Nanobody mutations against a helical protein surface, step by step

The target is an unannotated protein from Nocardioides psychrotolerans, and its sequence may be one domain of something larger: MRFVIFVIDSDTNTGGPGEMAAIDAFNDKLRANGHWVMAFGMQKPGADSIQSPDEFYSGQWIIEAEDLDTAQALAAEGSKACNRRVELRAFL
The binder is a nanobody (VHH) of 115 residues, and its starting sequence is: QVQLQESGGGLVQAGGSLRLSCAVSGILVSENNMYWYRQAPGKQRELVAIIFDDGDTLYADSAKGRFTISRDNTKNTVYLQMDNLKPEDTAVYYCNALIGPLMYWGQGTQVTVSS

A model of the two together, with the target as the first chain:
Amino acid sequence: MRFVIFVIDSDTNTGGPGEMAAIDAFNDKLRANGHWVMAFGMQKPGADSIQSPDEFYSGQWIIEAEDLDTAQALAAEGSKACNRRVELRAFL
Amino acid sequence: QVQLQESGGGLVQAGGSLRLSCAVSGILVSENNMYWYRQAPGKQRELVAIIFDDGDTLYADSAKGRFTISRDNTKNTVYLQMDNLKPEDTAVYYCNALIGPLMYWGQGTQVTVSS
């Protein structure tokens, strides 16, 4: 099954020193265990965005997982790696 | 061989407390992320709490401020302290580990919260 882990950000950046290394380690774990599909960052929305300016999506992982239980565990690991809240959504 | 065994479930009145235990063998709780899930009747199983290998914790919104995950590395045991219990917390609670691509589950322990 495929899932999206959306990274939720705000103007109060919660990232810290070493977040790039933690994200790289998580990505390596995803690849090693067959969960990796793709990941990318996104720019902060402009002033004319149709989304709320309080929080915004700053990146995402697309993963392959056998079930929702596994996807939830991976989403929690991604949240810790980037020190940001995440939203997990299944593909249609 | 990874084995997990939950205990400490039971019947409790709303507002009460329970402490769940998960005895772990085959892996060290000090070196692995450990999880609590729950499944209410007719619902999908949901993640409740995580303790990471470095000791950091995360909680589902439904559990924040009421539940506390912890571990005892000398007993190789994970705990879920549940306070201010509500009828909607009624579920089978599962201890879990994700090791590589594989999930390992305990058999679950029933928690029933009466109004």

Where does the starting nanobody sit? It lies along a helical face of the target, with contacts running from D69 to K80 and one more at N33, also in a helix. This face mixes small and greasy residues (A73, L74, A76) with charged ones (D69, E77, K80). From CDR1, binder N33 and Y35 each hydrogen-bond target E77, and Y35 also rests against A73. From CDR2, I50 covers A76, F52 lies over A76, E77 and K80, and D54 and D56 each form a salt bridge with K80. From CDR3, L98 meets L74, P101 meets target N33, and M103 covers D69 and T70. The framework adds R45, in a salt bridge with D69, along with Y37, L47 and W105 around D69 and Q72.

How far can the effects below be trusted? Nobody has measured binding here: both the structures and the effects are what a structure prediction model computes. Each step is compared with the parent, meaning the best design so far.

1. What happens when two CDR2 residues change together, D to W at position 54 and L to D at position 58? The pair is computed to be strongly unfavorable, and the parent stays as it was. In the parent, D54 forms a salt bridge with target K80, while L58 only grazes A76, S79 and K80. The variant has no reliable predicted placement, so its new contacts cannot be read. A likely factor is that tryptophan has no negative charge to offer K80, but the step does not separate the two mutations.

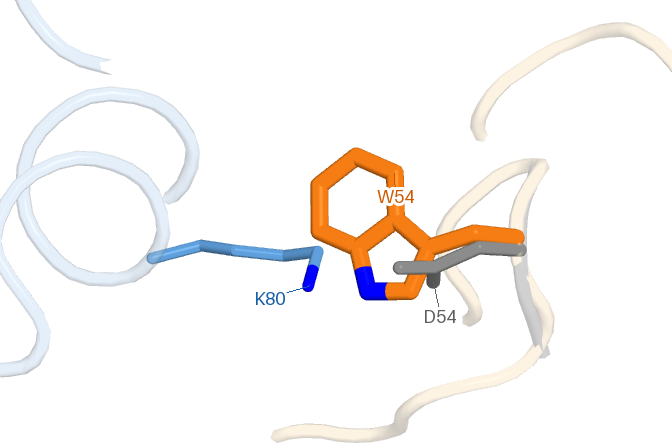
D54W, with the old side chain in gray, the new one in orange and target residue K80 in blue, the variant laid onto the earlier design's pose. Dashes in these pictures mark polar contacts in a single prediction; the text counts only contacts that most of the models share.

2. Can CDR1 take N to H at position 33 while CDR2 takes F to D at position 52? Predicted affinity falls sharply, and neither mutation is kept. Binder N33 had a hydrogen bond to target E77, and F52 covered A76, E77 and K80. With the pair in place, the model no longer docks the nanobody with confidence. Swapping a large aromatic ring for a small charged group probably costs greasy contact with A76, though the histidine may share the blame.

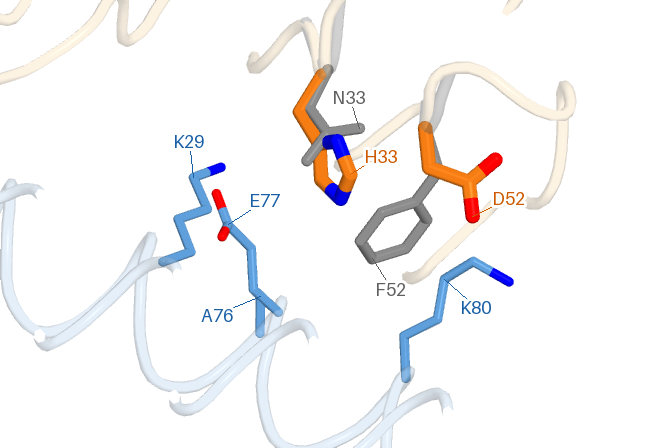
N33H and F52D near target residues K29, A76, E77 and K80, the variant laid onto the earlier design's pose.

3. What if both changes fall in CDR1, N to Y at position 33 and Y to D at position 35? This double mutant underperforms the parent in silico by a wide margin and is dropped. Both original residues hydrogen-bond target E77, and Y35 also sits against A73. The model gives no trustworthy pose for the variant. An aspartate at 35 would bring negative charge towards the negative E77, which plausibly hurts; the effect of the tyrosine at 33 cannot be told apart from it.

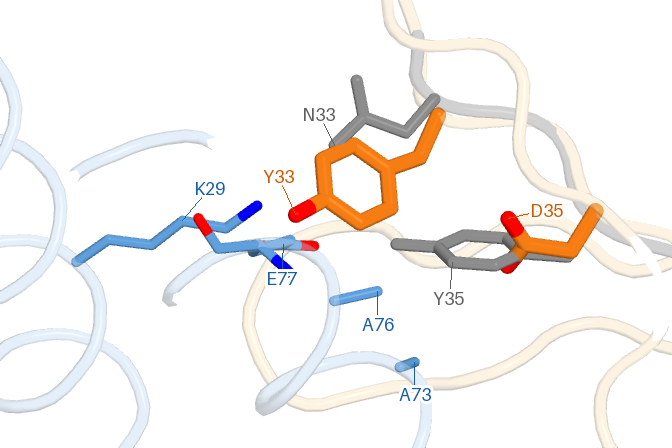
N33Y and Y35D near target residues K29, A73, A76 and E77, the variant laid onto the earlier design's pose.

4. Do gentler swaps in CDR2 fare differently, with F to W at position 52 and D to E at position 56? The result is a large predicted loss, so the parent is unchanged. F52 lies over A76, E77 and K80, and D56 both touches K80 and forms a salt bridge with it. Both mutations keep the general chemistry, one aromatic and one acidic, yet the predicted placement becomes unreliable. Size may matter, since both new side chains are larger, but the contacts do not settle it.

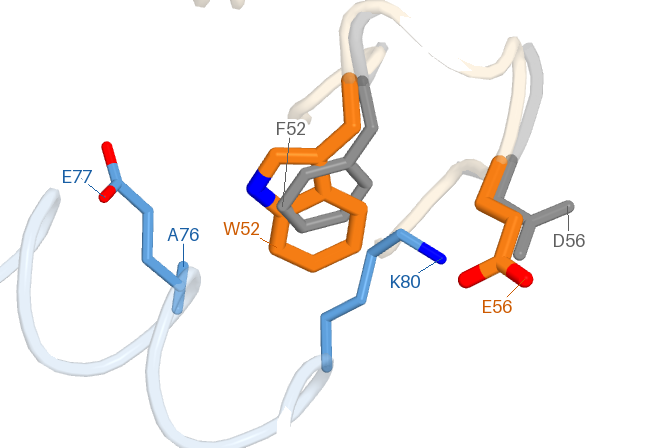
F52W and D56E near target residues A76, E77 and K80, the variant laid onto the earlier design's pose.

5. What follows from two amide side chains, N to Q at position 33 in CDR1 and D to N at position 56 in CDR2? The pair is computed to be unfavorable, and the parent carries on. This time the model does place the nanobody, but in a different pose. Q33 now hydrogen-bonds target E19 instead of E77, and N56 makes no lasting contact, where D56 had held K80. Losing the negative charge opposite K80 fits the result, although the shifted pose prevents a clean comparison.

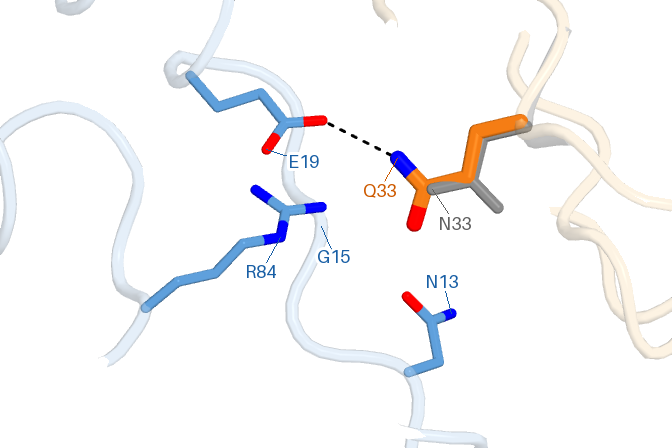
N33Q near target residues N13, G15, E19 and R84, with the old binder laid onto the new pose.

6. How does the interface respond to Y to M at position 35 in CDR1 together with D to Y at position 54 in CDR2? Predicted affinity drops by a large amount, and both mutations are discarded. Y35 had contacted A73 and hydrogen-bonded target E77, while D54 had its salt bridge with K80. No dependable pose comes back for the variant. Methionine cannot replace the tyrosine's hydrogen bond, and tyrosine lacks the aspartate's charge, so either change could contribute.

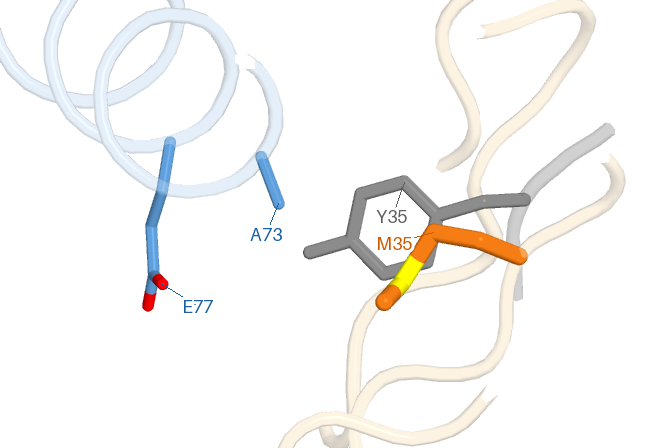
Y35M near target residues A73 and E77.

7. What does a single CDR3 mutation do, P to D at position 101? It outperforms the parent in silico, and D101 is carried forward. The local contacts do not obviously explain why: P101 had rested on target N33, whereas D101 only brushes N33 and H35. Elsewhere, Y37 now also contacts Q72, and R45 gains a hydrogen bond from its backbone to Q72, while binder N33 loses its bond to E77. The gain may come from these framework contacts, but that is a guess.

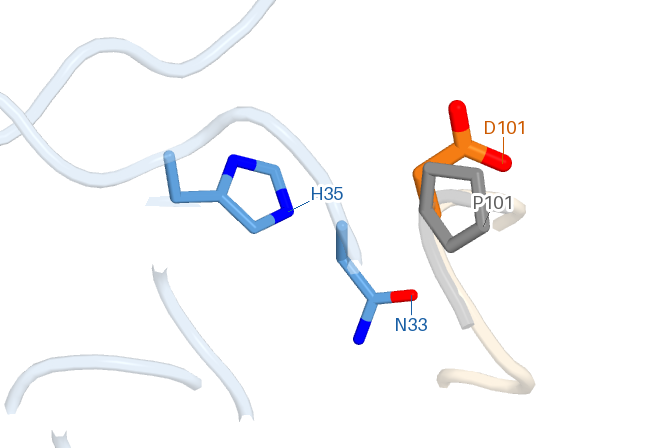
P101D near target residues N33 and H35.

8. With D101 in place, what do L to Q at position 58 in CDR2 and G to D at position 100 in CDR3 bring? Together they give a predicted gain, and both join the parent. L58 had leaned on K80; Q58 instead hydrogen-bonds target S79, a sensible pairing of two polar groups. G100 had little contact with target N33, and D100 has none that lasts. Its neighbor D101, however, now sits firmly against N33 and H35. Y35 loses its hydrogen bond to E77, evidently a tolerable cost. Which mutation matters more is not resolved.

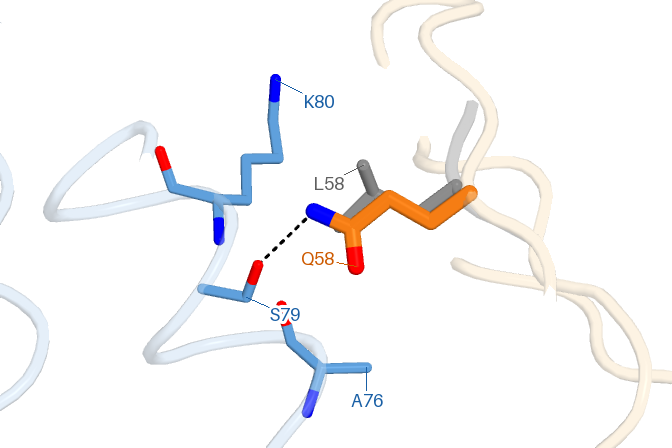
L58Q near target residues A76, S79 and K80.

9. What if two positions go back to their starting residues, Q to L at position 58 and D to P at position 101, while D100 stays? The reversal is computed to be unfavorable, so Q58 and D101 remain. L58 lies against S79 and K80 but gives up the hydrogen bond to S79. P101 loses the contacts D101 had with target N33 and H35, including a hydrogen bond to H35. D100 takes over both of those residues, and D61 forms a salt bridge with R85, yet the total still falls. The new contacts apparently do not make up for the polar ones lost.

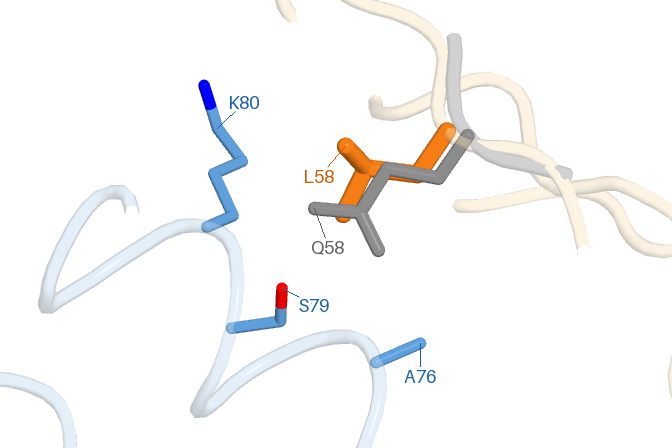
Q58L near target residues A76, S79 and K80.

10. Does L to K at position 102 in CDR3 matter on its own? It is predicted to be neutral, and the parent is kept without it. Neither the leucine nor the lysine has a lasting contact with the target. A residue that faces away from the partner can often change character at little cost, and that reading fits here.

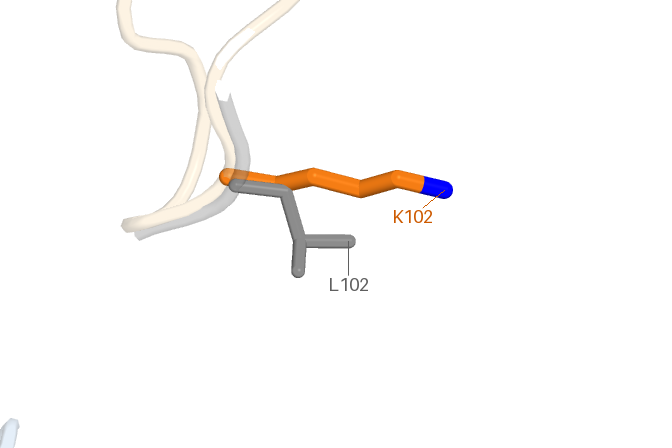
L102K, with no target residue close enough to be drawn.

11. What changes when the same L to K at position 102 is joined by L to Y at position 98, also in CDR3? The pair brings a predicted gain, and both mutations are carried forward. L98 had only light contact with A73 and E77, while Y98 settles against A73 and L74. K102 still touches nothing. Since K102 alone made no difference in this same parent, the tyrosine is the likelier source of the gain, perhaps because its larger aromatic ring covers more of the greasy patch.

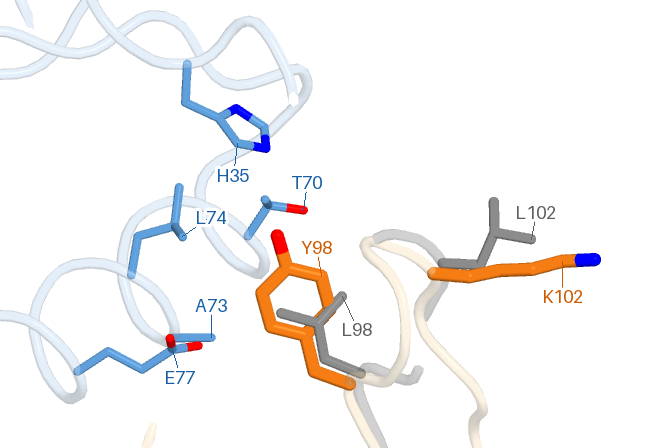
L98Y and L102K near target residues H35, T70, A73, L74 and E77.

12. Is the hydroxyl of that tyrosine needed, or will Y to F at position 98 serve as well? Predicted affinity barely moves, and the parent keeps Y98. F98 holds the contacts with A73 and L74 and adds one with T70. The two side chains differ only by the hydroxyl, so the aromatic ring seems to do most of the work here.

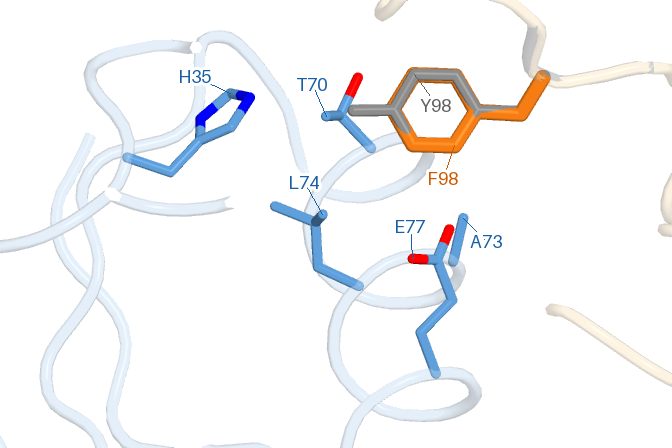
Y98F near target residues H35, T70, A73, L74 and E77.

13. Can a CDR2 side chain be trimmed slightly, I to V at position 50? The outcome is computed to be level with the parent, which stays as it was. I50 rests against A76, and the smaller V50 makes only faint contact there. Losing so little greasy surface over a small alanine appears to be affordable.

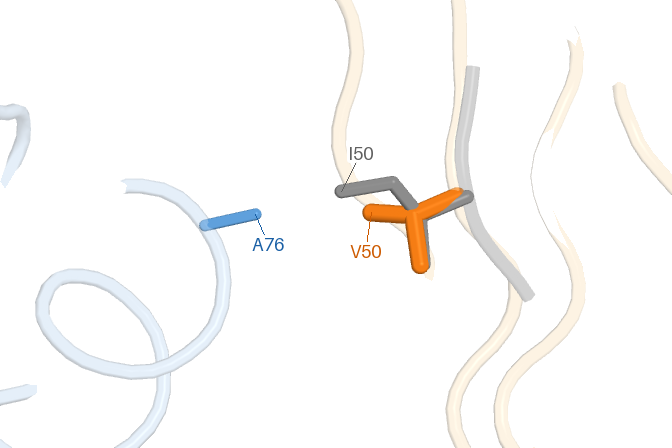
I50V near target residue A76.

14. What do F to Q at position 52 in CDR2 and M to K at position 103 in CDR3 do together? The double mutant underperforms in silico by a wide margin and is rejected. K103 looks attractive on paper, with salt bridges to target E66, D67 and D69, but the contact with T70 goes. Q52 keeps K80 and loses A76. Further off, Y37 and the backbone of R45 let go of Q72, and Q44 lets go of L68. The added charge pairs seem not to repay the lost greasy and framework contacts, though the pair cannot be split.

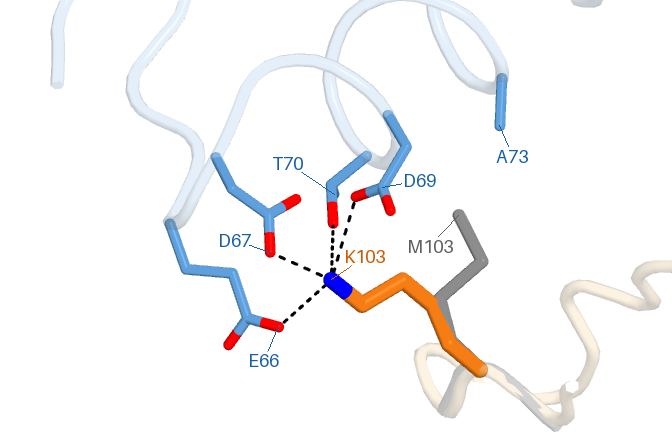
M103K near target residues E66, D67, D69, T70 and A73.

15. How does CDR3 cope with Y to L at position 98 and D to P at position 101? The combination gives a predicted loss, and the parent stands. L98 makes only loose contact with A73, L74 and E77, in place of the tyrosine's firmer hold on A73 and L74. P101 gives up target N33 and H35, which D100 picks up instead, and Q58 loses its hydrogen bond to S79. The smaller, non-aromatic side chain at 98 probably contributes, but P101 may do so as well.

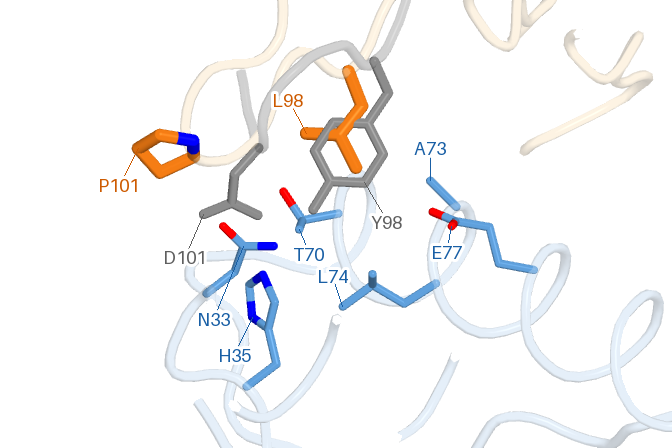
Y98L and D101P near target residues N33, H35, T70, A73, L74 and E77.

16. Does adding a positive charge in CDR1, L to K at position 28, alter anything? It makes no real difference in the prediction, and L28 is retained. Neither residue has a lasting contact with the target, so a flat result is what the structure would suggest.

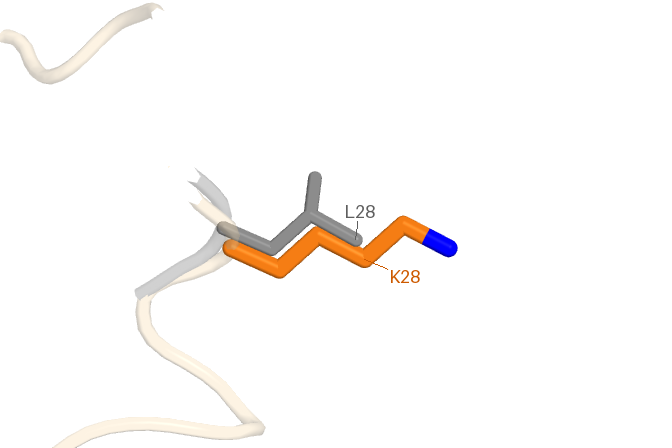
L28K, with no target residue close enough to be drawn.

17. What becomes of the interface with F to W at position 52 in CDR2 and D to Q at position 101 in CDR3? The pair is predicted to be on a par with the parent, which is left unchanged. W52 covers A76 and K80 as the phenylalanine did, and reaches E77 too. Q101 keeps its contact with target N33 and its hydrogen bond to H35. D61 gains a salt bridge with R85, while I50 loses A76 and Y98 trades L74 for T70. Similar chemistry at both positions plausibly explains the even result.

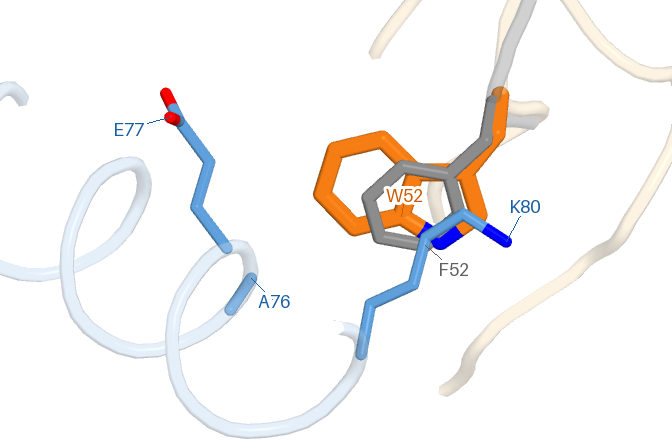
F52W near target residues A76, E77 and K80.

Which design comes out best? It is the parent left after step 11, carrying L58Q, L98Y, G100D, P101D and L102K, and it is predicted to be far better than the starting nanobody: QVQLQESGGGLVQAGGSLRLSCAVSGILVSENNMYWYRQAPGKQRELVAIIFDDGDTQYADSAKGRFTISRDNTKNTVYLQMDNLKPEDTAVYYCNAYIDDKMYWGQGTQVTVSS

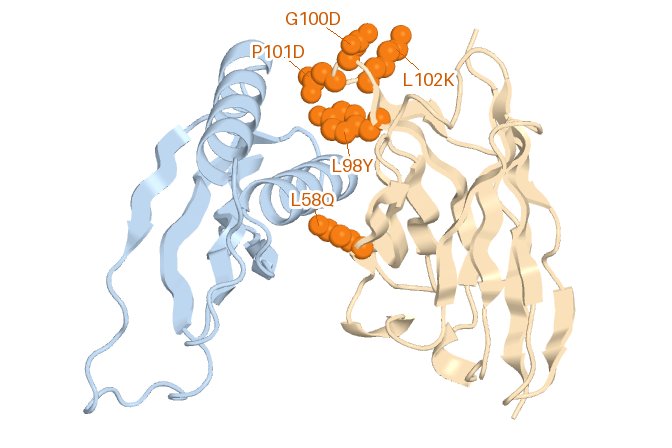
The whole final complex, with the target in pale blue, the binder in pale orange and the side chains that differ from the start as orange spheres.

What does this target want from a binder? The predictions favor an aromatic side chain at position 98 over A73 and L74, where tyrosine and phenylalanine score alike and leucine appears only in weaker designs. At 52 they favor a large aromatic over A76 and K80. Phenylalanine is the safe choice; tryptophan fails beside E56 but holds level beside Q101, while the designs with aspartate or glutamine there do badly.

Opposite K80, they favor keeping aspartate at 54 and 56, since every design that replaces either one is predicted to be worse, always with a second mutation present. At 101, a polar side chain that can hydrogen-bond target H35 looks better than proline, and at 58 glutamine, bonded to S79, looks better than leucine or aspartate, again with partners involved. Y35 against A73 and M103 over D69 and T70 are best left alone on present evidence, and so is binder N33, although its bond to E77 proves dispensable. R45, paired with D69, and L47, beside Q72, were never varied.

What should be avoided? Mainly losing negative charge near K80, shrinking the aromatic groups over the greasy patch, and expecting new salt bridges to pay for lost packing. Positions 28 and 102 touch nothing and tolerate lysine, and 50 accepts valine, so they offer freedom more than predicted affinity.